The target is a DUF4186 domain-containing protein from Gammaproteobacteria, and the sequence used here may be just one domain of it.

Target sequence: MELGSQLAILFQKLSQSKFRSSIKLSEKDYSYLKLKGKSVIAKHATEFISQRLAPAHPVNDGKQTPWKGHPVFVAQHATATCCRSCLLKWHNIPKGFELTSPQQQYIVRVIMLWLNQEKFEIRKSVSKNLSLL

The site combines helices and loops. The helices contribute aromatic residues (F19, Y32, W90) and many basic ones, including K18, R20, K28 and K89, while the loops contribute D61, G62, K63, W67 and C83.

The starting design is a 94-residue minibinder: SYEEEYYYGEKGYWGPGTPAEREAMEKELKKQLEEAAKEVKRIVEHGTAEEAEKAAAAVLKIAKAAAMINPNLVVKADDLMEELDEFVKRKRAQ

The predicted pose of the binder on its target:
Amino acid sequence: MELGSQLAILFQKLSQSKFRSSIKLSEKDYSYLKLKGKSVIAKHATEFISQRLAPAHPVNDGKQTPWKGHPVFVAQHATATCCRSCLLKWHNIPKGFELTSPQQQYIVRVIMLWLNQEKFEIRKSVSKNLSLL
Amino acid sequence: SYEEEYYYGEKGYWGPGTPAEREAMEKELKKQLEEAAKEVKRIVEHGTAEEAEKAAAAVLKIAKAAAMINPNLVVKADDLMEELDEFVKRKRAQ
Repeated sequence: MELGSQLAILFQKLSQSKFRSSIKLSEKDYSYLKLKGKSVIAKHATEFISQRLAPAHPVNDGKQTPWKGHPVFVAQHATATCCRSCLLKWHNIPKGFELTSPQQQYIVRVIMLWLNQEKFEIRKSVSKNLSLL
Repeated sequence: SYEEEYYYGEKGYWGPGTPAEREAMEKELKKQLEEAAKEVKRIVEHGTAEEAEKAAAAVLKIAKAAAMINPNLVVKADDLMEELDEFVKRKRAQ
């Protein structure tokens, strides 16, 4: 199965979860995303995943992914990429092994896809301080 | 890098309280999930679609609280909600 089709199935399953589909970006998260730009946000996501989630046995697994302070954190909860148990259930990534580079790249891509598709929860009345970028 | 993002906004807003207080909340949520699992089992074996829908709403509340403390607990809630949703579909198809 192609990666694109695999991701479409994943996002359909996420939309069927009342919990996961209820998770939305705040106005602060949206503003920060627009201020920094997708390239910078993707670099942050890469750092968060490699440092916090990739170890075979992450320290405080999942307890270190806050709900606020960065749009990537929200995306991680919404896409079930916030802890190793979630990675197993939703992404079929086994626990107990360091995440491979392809696995980390997949996770970052899932995060960034969610951030790119999050249009409905972003209100048009949000401050336009990021629009001039 | 992390320090900038940590101070960007409401850093770890759901991390207040001492380690002991957070541990106590986690234990309570685990207990609530264990009790929910027993109720889900009863509903799937002997219950109604209406009971399953009410239980799913209750599990959703637990999932939201668990996500704030330990996202690993949310997997158990995900499983329970999926089981209840499938039960409702089966009952409604009869």

Its third helix lies against target F19 and W67, its fourth runs from target G62 to K89 and W90, and its first reaches target K28 and Y32. Each mutant carries one substitution in the binder and is compared with the current lead, initially this design. All structures and outcomes here come from computation, and none has been checked by experiment.

## Mutant 1: E82D

E82D is computed to be unfavorable. Binder E82, on helix 4, forms a salt bridge with target K89, and the shorter aspartate keeps it. Elsewhere, binder A67 loses its backbone hydrogen bond to target W67, and binder N72 stops packing on target C83 and S85. Reaching the lysine with a shorter side chain may pull other contacts out of place.

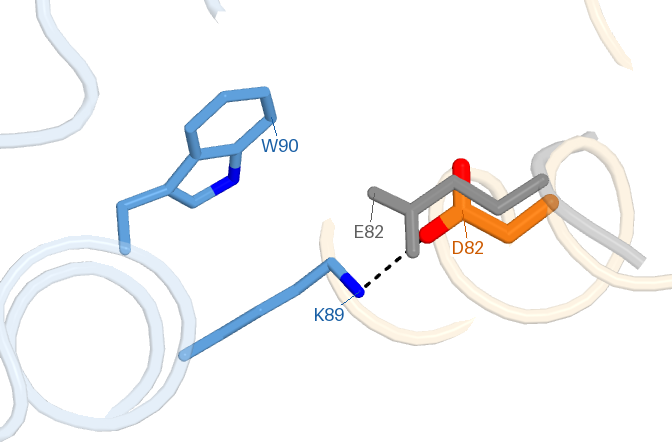
E82D near target K89 and W90, with the old side chain in gray, the new one in orange and target residues in blue. Only one of the repeated predictions is pictured each time, with dashes for its possible hydrogen bonds; a bond that most other predictions lack is treated as absent in the text.

## Mutant 2: D78N

With D78N, predicted affinity decreases sharply. Binder D78, also on helix 4, forms a salt bridge with target R20, packs against target K89 and W90, and hydrogen-bonds to that tryptophan. Asparagine has nearly the same shape but no charge, which suggests that the charge matters between these basic residues. The mutant cannot be placed reliably on the target, so its contacts are unknown.

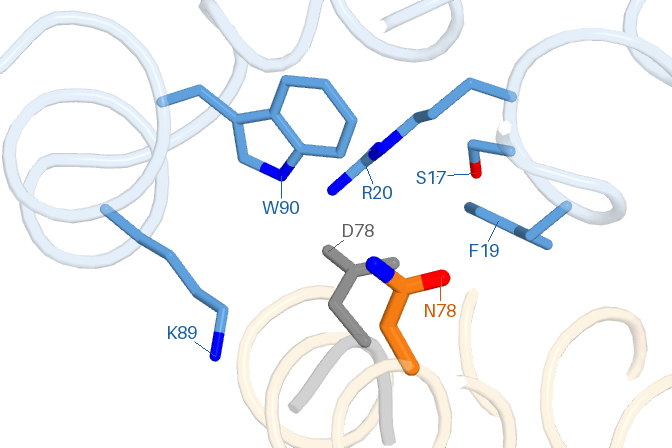
D78N with target F19, R20, K89 and W90.

## Mutant 3: P71S

The predicted effect of P71S is positive. Binder P71, at the start of helix 4, rests against target G62 and C83. Serine keeps this packing and adds a hydrogen bond between its backbone and that of G62, although neighboring binder N72 loses touch with C83. Proline has no backbone NH to donate, so replacing it plausibly enables the new bond. This mutant becomes the current lead.

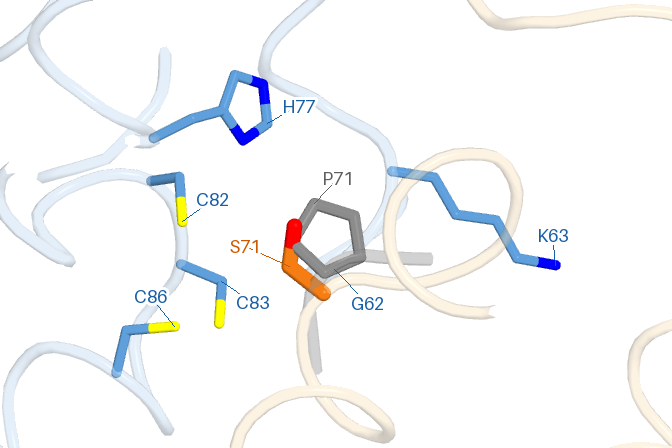
P71S beside target G62, K63, C82 and C83.

## Mutant 4: K64F

K64F is expected to hurt considerably. Binder K64, on helix 3, packs against target F19, as does the phenylalanine that replaces it. However, binder N70 and S71 lose their contacts with target G62, including the backbone hydrogen bond. A rigid ring may fit against F19 only at the expense of the nearby loop contacts.

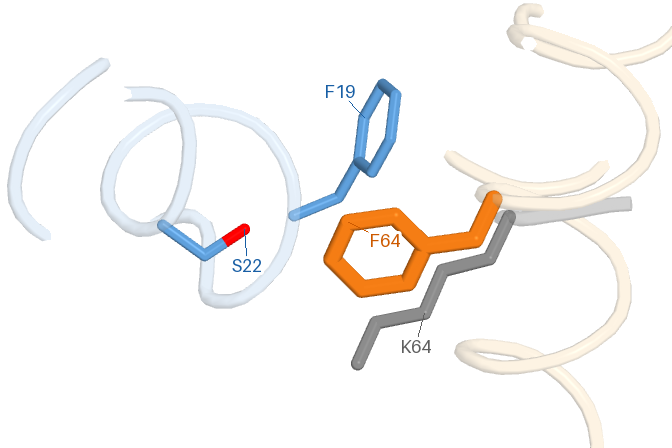
K64F next to target F19 and S22.

## Mutant 5: N72F

Predicted affinity decreases with N72F. Binder N72, early in helix 4, hydrogen-bonds to target S85 and the backbone of target D61. Phenylalanine cannot make these bonds and instead lies across target D61, G62, C83 and S85. Binder Y6 gains contact with target Y32, while binder W14 and N70 lose target T65 and G62, respectively. Broader packing apparently does not repay the lost polar contacts.

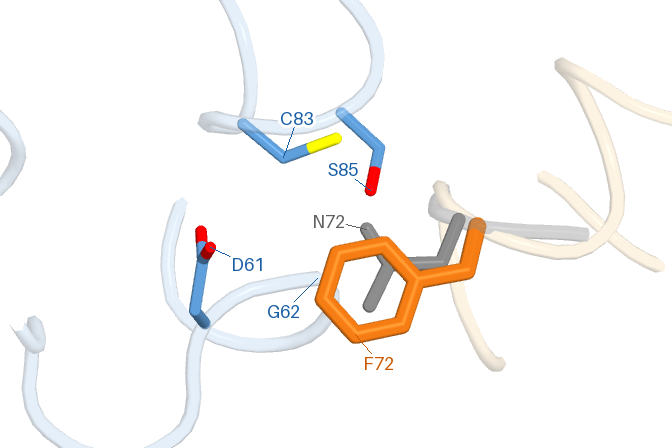
N72F among target D61, G62, C83 and S85.

## Mutant 6: A63Y

A63Y is computed to be strongly unfavorable. Binder A63, on helix 3, touches target F19. Tyrosine does too, but binder V74 on helix 4 no longer does. The likely problem is crowding: a methyl group leaves F19 room to contact both helices, whereas a large ring may intrude.

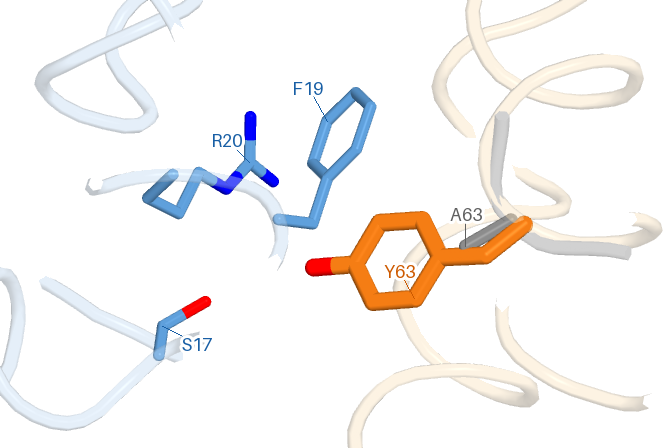
A63Y with target S17, F19 and R20.

## Mutant 7: K89E

K89E leaves predicted affinity essentially unchanged. This is the binder's own K89 on helix 4, distinct from the target lysine with the same number. Neither it nor the glutamate contacts the target consistently, which probably explains why reversing the charge matters so little. The current lead keeps its lysine.

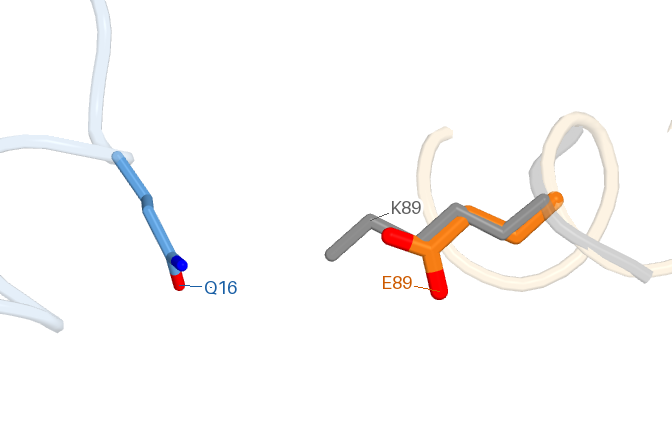
Binder K89E with target Q16.

## Mutant 8: D78I

For D78I, the predicted effect is strongly negative. Isoleucine offers a hydrophobic surface but can replace neither the aspartate's salt bridge to target R20 nor its hydrogen bond to target W90. No dependable binding arrangement emerges for this mutant. As with asparagine, loss of the negative charge is a likely cause.

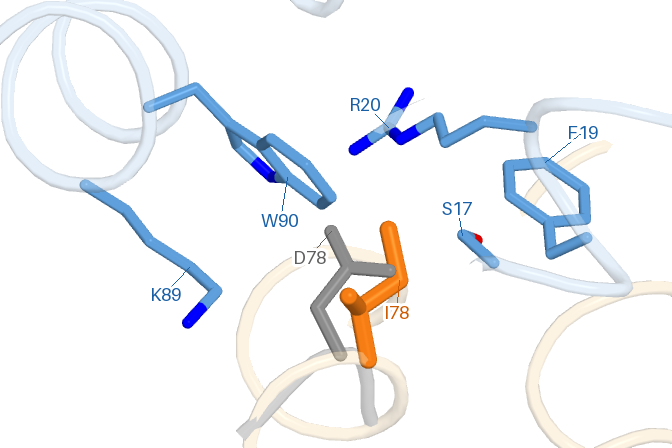
D78I laid onto the earlier design's pose, with target F19, R20, K89 and W90.

## Mutant 9: E26D

E26D is computed to be roughly neutral. On binder helix 2, either acid forms a salt bridge with target K63, although with aspartate binder N70 loses contact with target G62. This flexible lysine seems able to accommodate both lengths. E26 is retained.

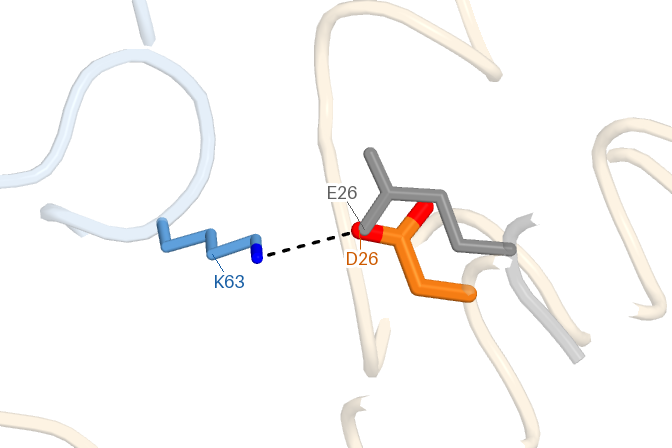
E26D facing target K63.

## Mutant 10: E82Y

Predicted affinity decreases steeply with E82Y. The glutamate's salt bridge to target K89 disappears, and tyrosine finds no lasting partner. Binder N70 and S71 also lose their hold on target G62. Taken with E82D, this suggests that position 82 benefits from both the charge and the reach of glutamate.

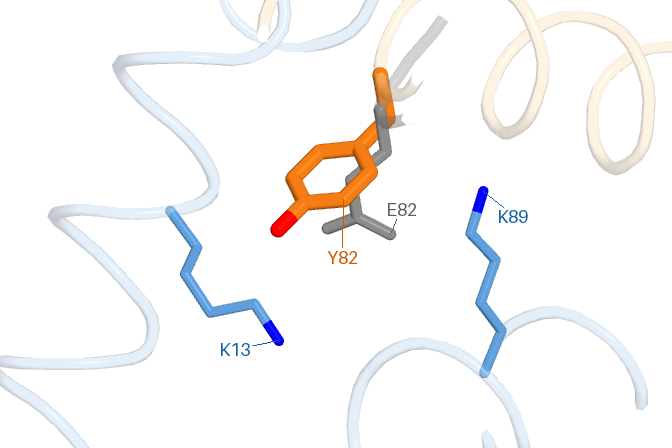
E82Y with target K13 and K89.

## Mutant 11: S71A

S71A is expected neither to help nor to hurt. Like serine, alanine packs against target G62 and C83 and makes the backbone hydrogen bond with G62. The serine hydroxyl therefore appears dispensable, supporting the idea that the earlier gain came from exchanging proline for a small residue with a free backbone NH. Serine stays in the current lead.

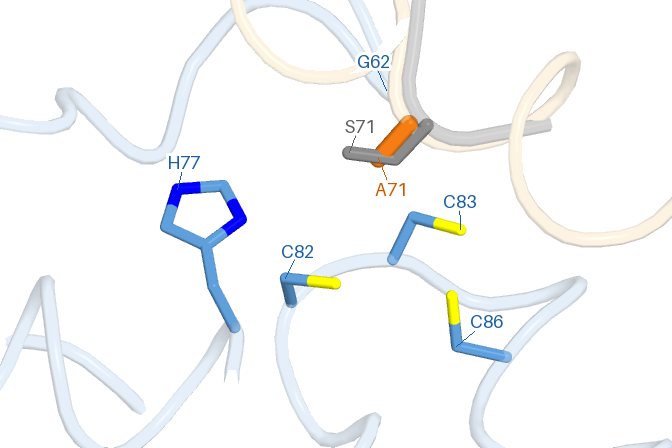
S71A near target G62, H77, C82 and C83.

## Mutant 12: G9L

G9L has a large negative predicted effect. Binder G9, on helix 1, has no persistent target contact. Leucine packs on target F48 and its backbone hydrogen-bonds to target R52, but the binder shifts on the target, and binder N70 and S71 come away from target G62. The new contacts seem to cost a better overall fit.

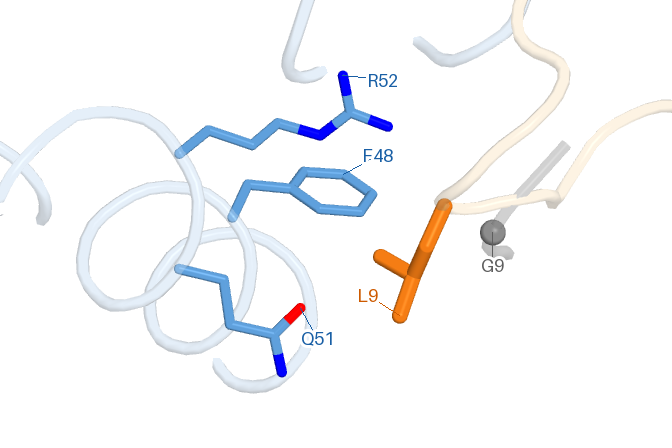
G9L with target F48, Q51 and R52.

## Mutant 13: D78N

D78N, now made in the lead carrying S71, is again computed to be strongly unfavorable. In place of the aspartate's salt bridge and hydrogen bond, asparagine only grazes target F19, R20 and K89. Binder N72 also loses its hydrogen bond to the backbone of target D61. A neutral amide appears to be a poor stand-in for the carboxylate in either background.

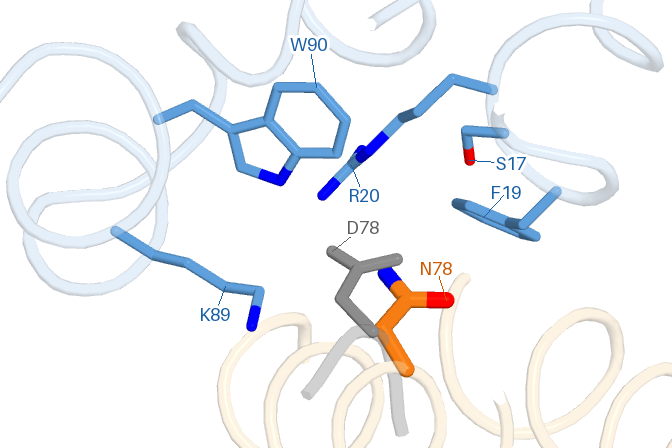
D78N in the S71 background, with target F19, R20, K89 and W90.

## Mutant 14: N70F

N70F is expected to hurt substantially. Binder N70, in the loop before helix 4, packs against target G62 and K63; phenylalanine keeps only K63. Binder N72 gains packing and a backbone hydrogen bond with G62 but loses its hydrogen bonds to target D61 and S85, and binder S71 stops packing on G62. The ring probably forces this turn to sit differently against the target loop.

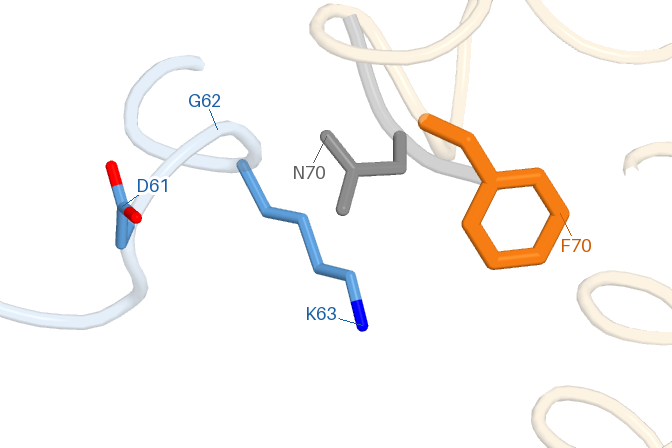
N70F beside target D61, G62 and K63.

## Mutant 15: D78E

With D78E, predicted affinity increases. Glutamate preserves the aspartate's salt bridge with target R20, its packing on target K89 and W90, and its hydrogen bond to W90. Since the partners are the same, the contacts alone do not explain the gain, though the extra methylene may allow better geometry. Unlike asparagine and isoleucine, glutamate keeps the charge. This mutant becomes the current lead.

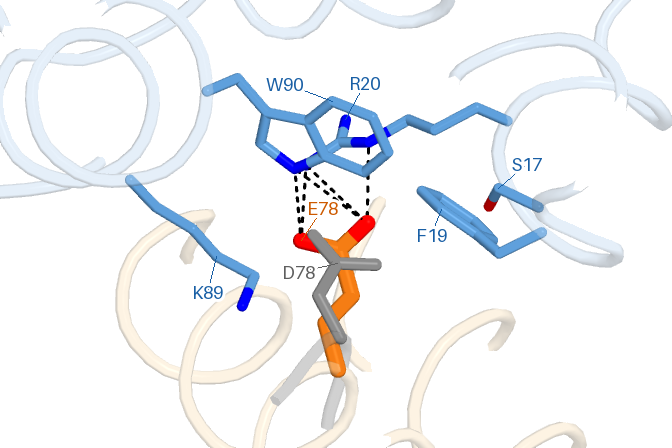
D78E with target F19, R20, K89 and W90.

## Mutant 16: K11Y

K11Y has no appreciable predicted effect. Binder K11, in the loop after helix 1, only brushes target R52 and P66, and tyrosine makes no sustained contact. The position appears peripheral, and the substitution is not carried forward.

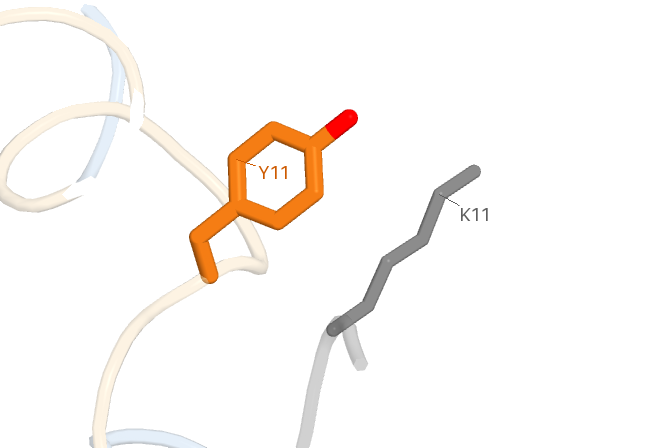
K11Y with the old binder laid onto the new pose and no target residue close enough to draw.

## What the target wants

The best design is P71S+D78E, whose interface is modelled with confidence and whose predicted binding is far better than that of the start.

Final sequence: SYEEEYYYGEKGYWGPGTPAEREAMEKELKKQLEEAAKEVKRIVEHGTAEEAEKAAAAVLKIAKAAAMINSNLVVKAEDLMEELDEFVKRKRAQ

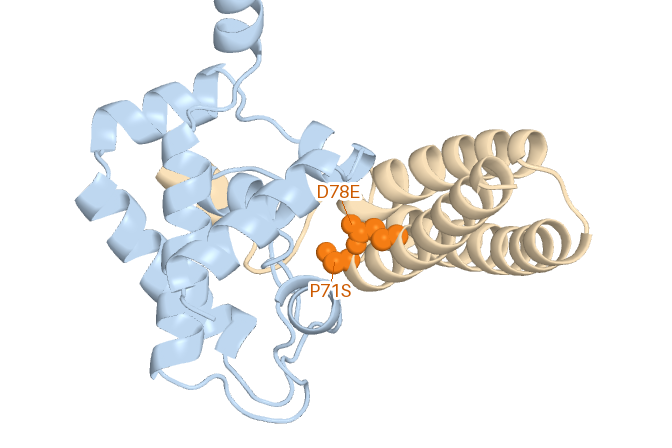
The final complex, with the target in pale blue, the binder in pale orange and the side chains that differ from the start as orange spheres.

The predictions favor an acidic face on binder helix 4, opposite target R20, K89 and W90. Position 78 needs a negative charge, preferably glutamate, and position 82 also does best with glutamate. Binder D79 adds a salt bridge to target K89, while either acid at binder position 26 can pair with target K63.

Against the target's G62 loop, the predictions favor serine or alanine over proline at binder position 71, flanked by asparagines at 70 and 72. Around target F19 and W67, binder L60, K64, A67, M68 and V74 provide the packing, although among these only K64 was varied.

Avoid removing the charge at binder position 78 or 82, placing aromatic rings at 63, 64, 70 or 72, or putting leucine at 9. Across these mutants, the predictions favor matched charges and an undisturbed backbone fit over added bulk.